The target is the twitching motility protein PilT from a Candidatus Woesearchaeota archaeon, or possibly one domain of it.

Target sequence: MKEIILDTNFLLIPGQFNIDIFEEIDRIIPEKHKLYALDKTLDELKKILNNEEQKKKNKHAAELAIQLIDSKDIPIIKTSSNLDVDSILVKKSQNKDTIIATQDIILKKRIKNKVITLRQKKKLILA

The site spans target residues 14–23 and a helical stretch running into a loop at about 57–73. It mixes nonpolar side chains with polar and charged ones. The binder is a 63-residue minibinder with two helices.

Starting binder: GQQQQEQREQRRRIIYYLSIILKDYLRKIRRAKGKKGNGKEEKEIRRKIRRLRAILYQYLKNL

The predicted pose of the binder on its target:
Amino acid sequence: MKEIILDTNFLLIPGQFNIDIFEEIDRIIPEKHKLYALDKTLDELKKILNNEEQKKKNKHAAELAIQLIDSKDIPIIKTSSNLDVDSILVKKSQNKDTIIATQDIILKKRIKNKVITLRQKKKLILA
Amino acid sequence: GQQQQEQREQRRRIIYYLSIILKDYLRKIRRAKGKKGNGKEEKEIRRKIRRLRAILYQYLKNL
């Protein structure tokens, strides 16, 4: 079973673009899979939503992301490490059955396996 | 202009997804009501429905 961990910027995609990332994940990952988010990722989304200095469009995308996590019963992985979010994701990506979903080019370069990412605001790809 | 049109499109997209999410919660509450003694799960889902309706109302009000 594949474990797919969604990062913050990836979870903002449904509110930013006209793409159903969940349908797209099912299309590109035909194997049995389950979606996850880190507790730190949920914390980042809440900070965006509650930050008065954020643009409204970002707050709206964060609010939708939080509601999608809850409605789809996406499990929250509790992290006890003092490592930053990207370092935690890199460490988890070392498991062969784990796929990171991210838009972050710097994070992608640190991950040896293919990641799920959005191409040209249209489709998800493994890259 | 273009910025106002993009904001309206995002708001409609969010309303669409929130409506789908609300339907999912309503389906879950019906399932929870069928379980004997599961008041904690039902209460939690009802709280989520109330919160989601409040959020959805704010987006609809601004159309």
């Amino acid at each position: 079973m594949k474990e797919i961990i969604l990062d913050t910027n990836f979870l903002l995609i449904p509110g930013q673009f006209n793409i159903d990332i969940f349908e797209e994940i099912d299309r590109i990952i035909p194997e049995k899979h389950k979606l996850y988010a880190l507790d730190k990722t949920l914390d980042e989304l809440k900070k965006i939503l509650n930050n008065e200095e954020q643009k409204k469009k970002n707050k709206h995308a964060a609010e939708l992301a939080i509601q999608l996590i809850d409605s789809k019963d996406i499990p929250i992985i509790k992290t006890s490490s003092n490592l930053d979010v990207d370092s935690i994701l890199v460490k988890k990506s070392q498991n062969k059955d784990t796929i990171i979903a991210t838009q972050d080019i710097i994070l992608k370069k640190r991950i040896k396996n293919k990641v799920i990412t959005l191409r040209q605001k249209k489709k998800l790809i493994l890259a | 202009g273009q910025q106002q049109q993009e904001q309206r499109e995002q708001r409609r997209r969010i309303i669409y997804y929130l409506s789908i999410i609300l339907k999912d919660y309503l389906r879950k509450i019906r399932r929870a009501k069928g379980k004997k003694g599961n008041g904690k799960e039902e209460k939690e889902i009802r709280r989520k429905i109330r919160r989601l309706r409040a959020i959805l109302y704010q987006y609809l009000k601004n159309l």

All structures and binding effects described here are computed, and none has been measured. Each round alters the baseline, meaning the best design so far.

Problem: In the binder's first helix, Gln10 hydrogen-bonds to the backbone of target Gly15 and Lys57. Binder Lys28 bonds to the backbone of target Ser71 and forms a salt bridge with Asp73. What do p.Gln10Arg and p.Lys28Ile do together?

Solution: The variant scores far below the baseline and cannot be placed reliably on the target. Losing the salt bridge is a plausible cause, but the two replacements are not separated.

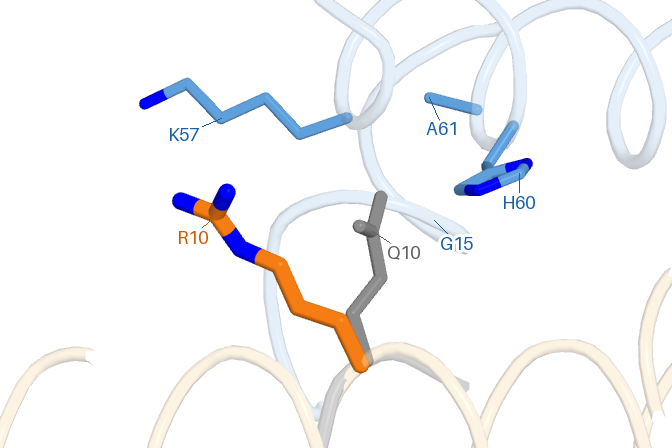
The p.Gln10Arg variant is laid onto the earlier pose, with the old side chain gray, the new one orange, and target Gly15, Lys57, His60 and Ala61 blue. Throughout, dashed lines are the polar contacts of just the one model drawn; a bond that most other predictions lack is treated as absent in the text.

Problem: Binder Gln58, in the second helix, has no lasting contact with the target. How does p.Gln58Val fare?

Solution: It is predicted to be harmless, and the baseline stays. Valine makes no consistent contact either. Elsewhere, binder Tyr16 and Tyr17 gain hydrogen bonds while Gln10 loses its own, changes that may offset each other.

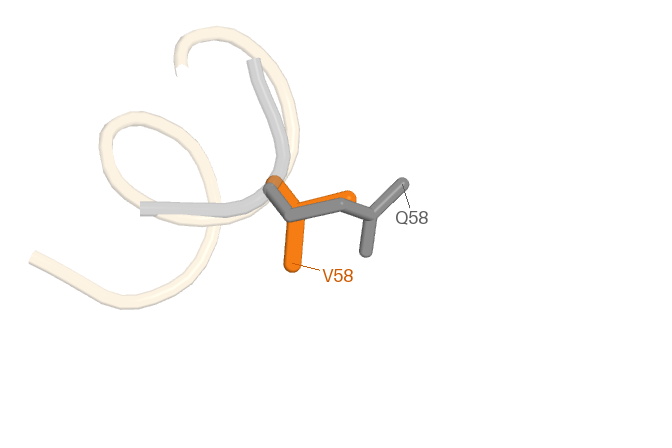
The p.Gln58Val site is shown with the old binder laid onto the new pose and no target residue near enough to draw.

Problem: On the binder's first helix, Ile14 rests against target His60, and Ile21 against target Gln67, Leu68 and Ser71. What follows from p.Ile14Leu with p.Ile21Asn?

Solution: The result is a much poorer predicted binder, with no dependable binding arrangement. A polar amide probably suits the surface around target Leu68 badly, though the reshaped side chain at binder position 14 may also contribute.

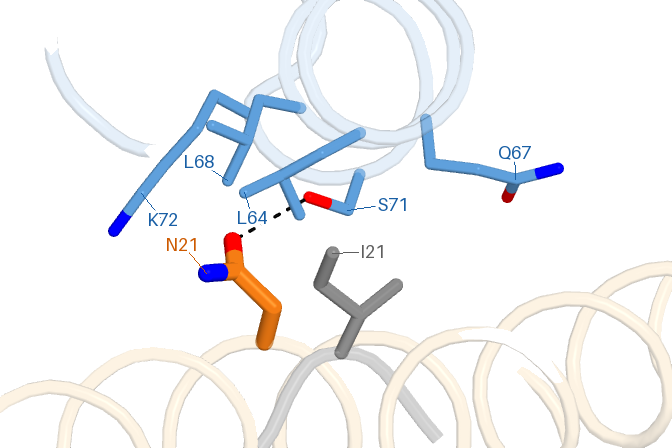
Binder p.Ile21Asn is shown with target Leu64, Gln67, Leu68, Ser71 and Lys72.

Problem: Binder Gln10 bonds to the target backbone at Gly15 and Lys57, and binder Leu18, on the same helix, touches target Gln67. What about p.Gln10Leu with p.Leu18Met?

Solution: The pair comes out level in the prediction and is not kept. Binder Leu10 only grazes target Gly15, and Met18 finds no steady partner. The binder shifts, losing the hydrogen bonds of its Tyr59 but gaining others from Tyr16 and Tyr17, which may compensate.

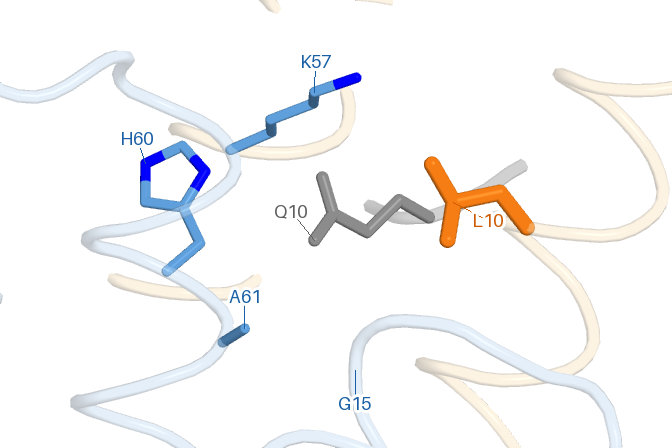
Binder p.Gln10Leu is shown with target Gly15, Lys57, His60 and Ala61.

Problem: Tyr25, in the binder's first helix, hydrogen-bonds to target Asp70 and lies against Ser71. What is the effect of p.Tyr25Phe?

Solution: It is predicted to be harmful, and the binder's placement becomes uncertain. Phenylalanine keeps the ring but lacks the hydroxyl, which suggests that the bond to target Asp70 matters.

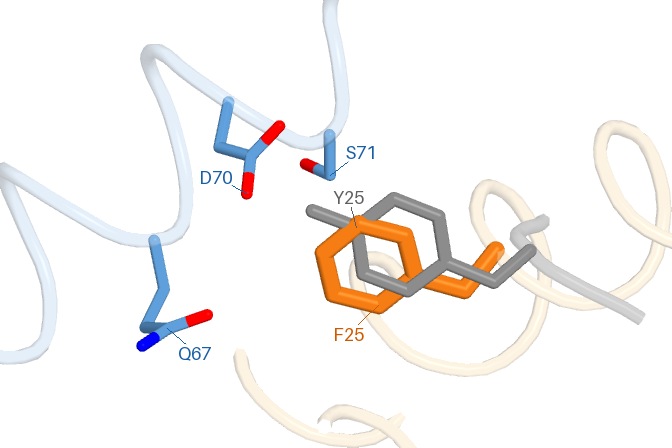
Binder p.Tyr25Phe is shown with target Gln67, Asp70 and Ser71.

Problem: Binder Ile21 sits against target Gln67, Leu68 and Ser71. How does p.Ile21Val, one carbon smaller, compare?

Solution: It scores below the baseline. Valine reaches the same residues, but amid some gains elsewhere, binder Leu18 loses target Gln67, and binder Ile55 and Tyr59 lose contacts with target Glu63. The smaller side chain may fill the space less well and alter how the helices settle.

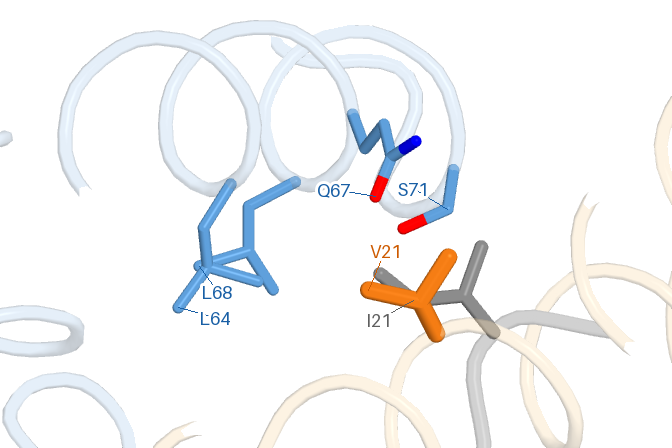
Binder p.Ile21Val is shown with target Leu64, Gln67, Leu68 and Ser71.

Problem: Asp24, in the binder's first helix, makes no consistent target contact. What happens with p.Asp24Val?

Solution: The variant comes out far behind in the prediction, without a trustworthy pose. Direct contacts do not explain this. Valine's modest helix preference or the lost charge might disturb the binder itself.

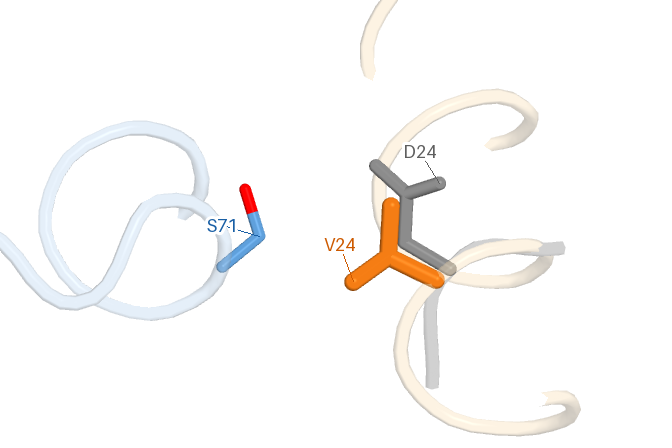
The p.Asp24Val variant is laid onto the earlier pose beside target Ser71.

Problem: Binder Leu18 leans on target Gln67. What does the polar replacement p.Leu18Gln do?

Solution: It scores about level with the baseline and is not carried forward. Glutamine brushes target Leu64 and Gln67, while other contacts are traded. A nonpolar side chain seems dispensable here.

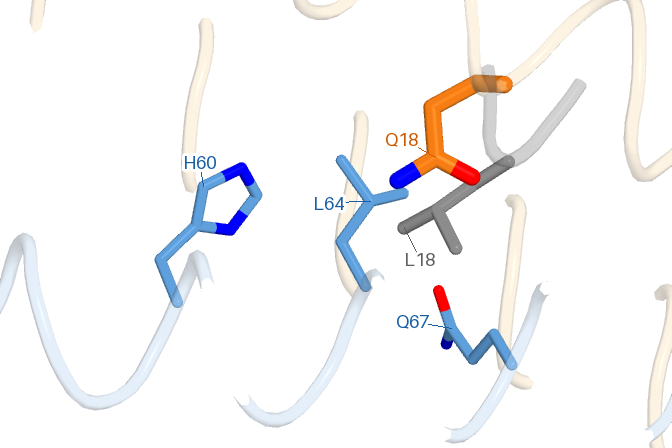
Binder p.Leu18Gln is shown with target His60, Leu64 and Gln67.

Problem: Arg13, in the binder's first helix, lies along target Phe17 and Asn18, while binder Lys28 engages target Ser71 and Asp73. How do p.Arg13Leu and p.Lys28Tyr fare?

Solution: Together they give a poorer predicted binder whose position is unresolved. Both remove a long, positive side chain from a target loop, so either could be responsible.

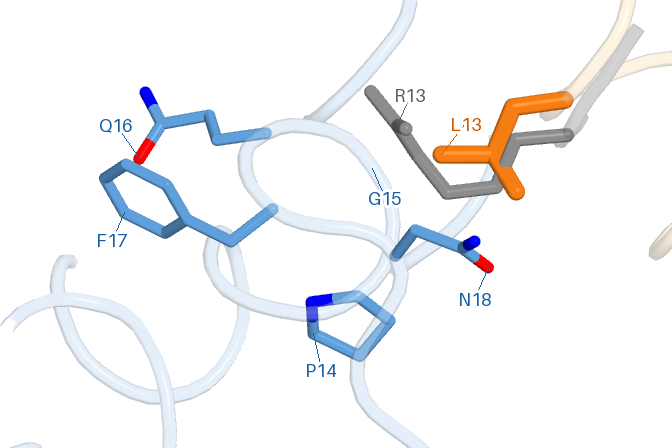
Binder p.Arg13Leu is shown with target Pro14, Gly15, Gln16, Phe17 and Asn18.

Problem: Binder Gln10 bonds to target Gly15 and Lys57, and binder Ile21 meets target Gln67, Leu68 and Ser71. What comes of p.Gln10Ser with p.Ile21Phe?

Solution: The pair is predicted to be very harmful, and no reliable complex emerges. The ring may be too bulky for its place, and serine may be too short to reach the target backbone, but neither is tested alone.

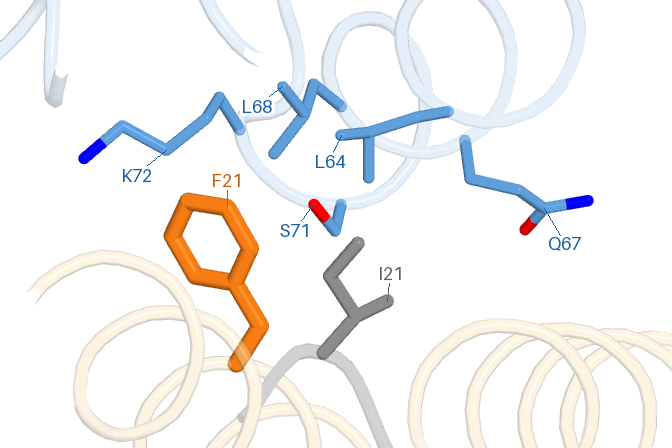
Binder p.Ile21Phe is shown with target Leu64, Gln67, Leu68, Ser71 and Lys72.

Problem: What does p.Ile21Asn do by itself, at the binder's contact with target Gln67, Leu68 and Ser71?

Solution: It comes out behind in the prediction, with an uncertain placement. Together with the valine result, this suggests a need for both nonpolar character and sufficient size. The drop is smaller than when p.Ile14Leu accompanies it, so that replacement probably adds harm in the pair.

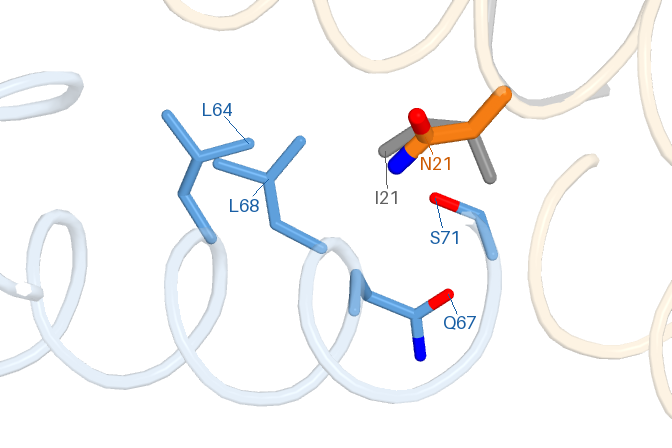
Binder p.Ile21Asn is shown with target Leu64, Gln67, Leu68 and Ser71.

Problem: Neither Arg11 in the binder's first helix nor Gln58 in its second holds a steady target contact. What is the effect of p.Arg11Ile with p.Gln58Val?

Solution: The variant is a better predicted binder and becomes the baseline, with both replacements kept. Neither new residue engages the target, but binder Gln10 now rests on target His60, and binder Tyr59 on target Glu63. Since p.Gln58Val alone is neutral, Ile11 probably contributes indirectly, by itself or together with Val58.

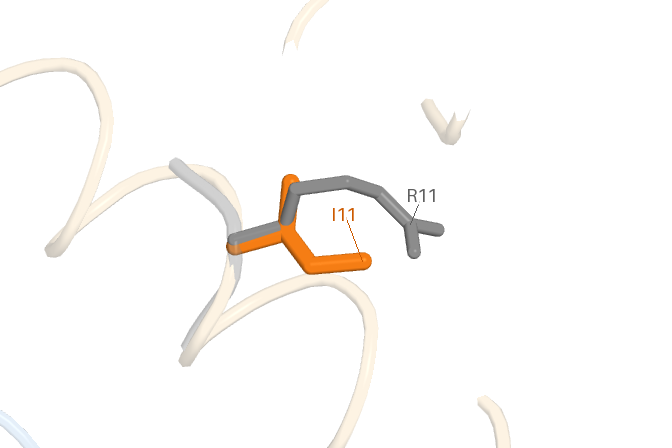
Binder p.Arg11Ile is shown with no target residue near enough to draw.

Problem: Ile55, in the binder's second helix, presses against target Glu63. How does p.Ile55Asn fare?

Solution: It scores above the baseline and is carried forward. Asparagine only skims target Glu63 and Gln67. Binder Tyr16 gains a hydrogen bond to target Asp20, and binder Arg13 meets target Gln16, while some other packing is lost. An amide is probably a more suitable neighbour than a hydrocarbon for the charged glutamate.

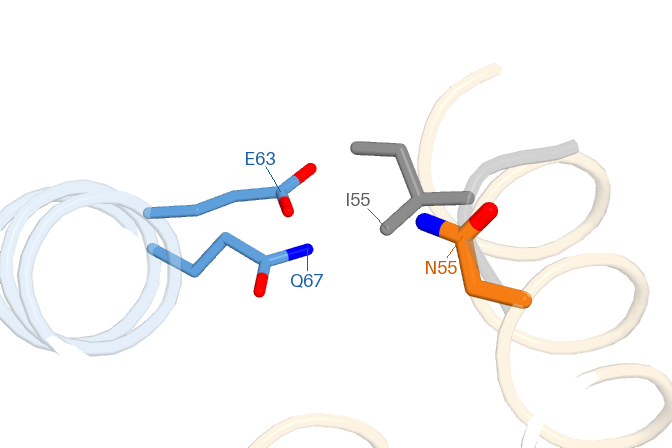
Binder p.Ile55Asn is shown with target Glu63 and Gln67.

Problem: Leu52, in the binder's second helix, touches target Gln67 in the starting design but has no steady partner in the current baseline. What does p.Leu52Ala do?

Solution: It is predicted to be helpful and joins the baseline. Alanine lightly brushes target Gln67. Binder Arg13 trades a hydrogen bond to the backbone of target Gln16 for one to Asn18, binder Ile14 reaches target Gly15, and binder Gln10 leaves target Lys57. Removing bulk may let the binder settle more favorably.

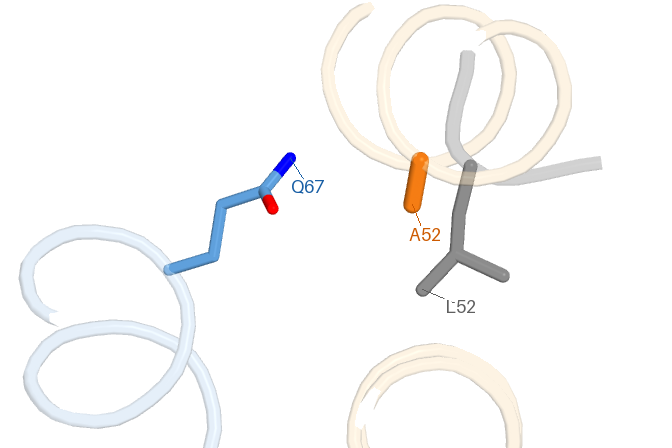
Binder p.Leu52Ala is shown with target Gln67.

Problem: Binder Tyr25 now hydrogen-bonds to target Asp70 and rests against both Asp70 and Ser71. How does p.Tyr25Phe fare on this baseline?

Solution: The variant scores far below it and has no dependable pose. The same removal hurts in two backgrounds, strengthening the inference that the hydroxyl helps anchor the binder.

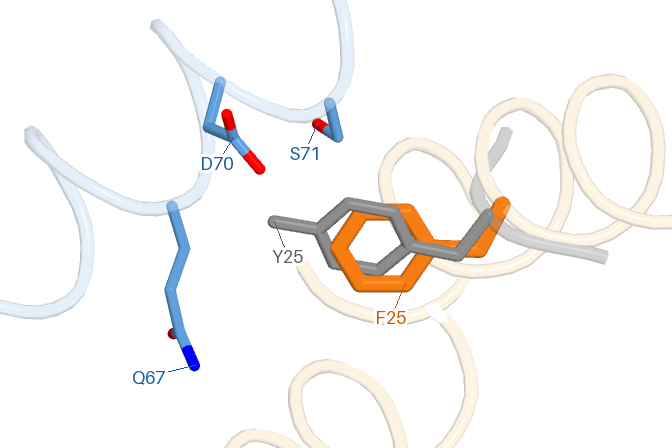
The p.Tyr25Phe variant is laid onto the earlier pose beside target Gln67, Asp70 and Ser71.

Problem: Binder Arg13 bonds to target Asn18 and touches Ile19, while binder Asp24 now lies against target Ser71. What follows from p.Arg13Gln with p.Asp24His?

Solution: The pair comes out far behind in the prediction, and its placement is unreliable. Glutamine lacks arginine's reach and charge, and histidine puts a ring in place of a small acid. Either could account for the loss.

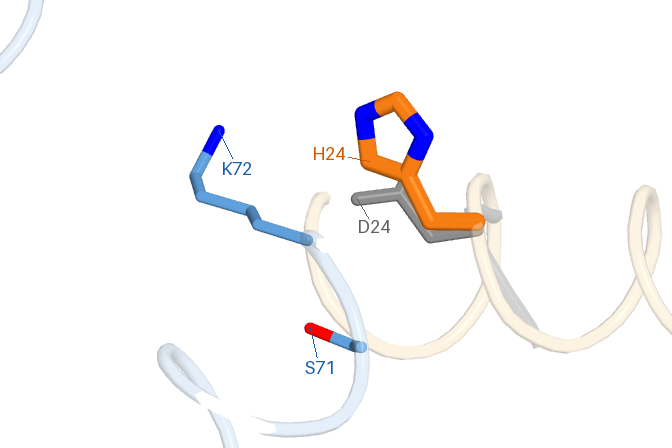
The variant carrying p.Asp24His is laid onto the earlier pose beside target Ser71 and Lys72.

The best design overall carries p.Arg11Ile, p.Leu52Ala, p.Ile55Asn and p.Gln58Val. It is a far better predicted binder than the starting design, and its interface is modelled with confidence.

Final binder: GQQQQEQREQIRRIIYYLSIILKDYLRKIRRAKGKKGNGKEEKEIRRKIRRARANLYVYLKNL

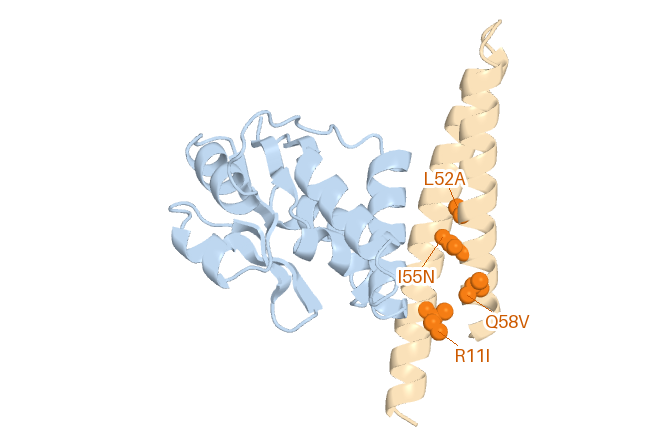
The whole final complex has the target in pale blue and the binder in pale orange, with side chains that differ from the start as orange spheres.

For this target, the predictions favor a first helix with a nonpolar centre and polar anchors at both ends. In the centre, binder Ile21 fits against target Gln67, Leu68 and Ser71. Binder Tyr17, never itself replaced, lies among target Pro14, Phe22, Leu64 and Leu68 and bonds to the target backbone. At one end, binder Tyr25 offers a hydroxyl to target Asp70, and binder Lys28 a positive charge to target Asp73. At the other, binder Arg13 and Tyr16 hydrogen-bond to target Asn18 and Asp20, respectively.

On the second helix, the predictions favor a small residue at 52 and polar partners for the target's acids. In the final model, binder Lys48 pairs with target Asp70, while binder Arg51 and Asn55 engage target Glu63.

Binder positions 10, 18 and 58 tolerate some variation. The predictions argue against shrinking binder Ile21 or making it polar, removing the Tyr25 hydroxyl, or putting valine at 24. Replacing binder Arg13 or Lys28 also looks risky, although that evidence comes only from paired replacements.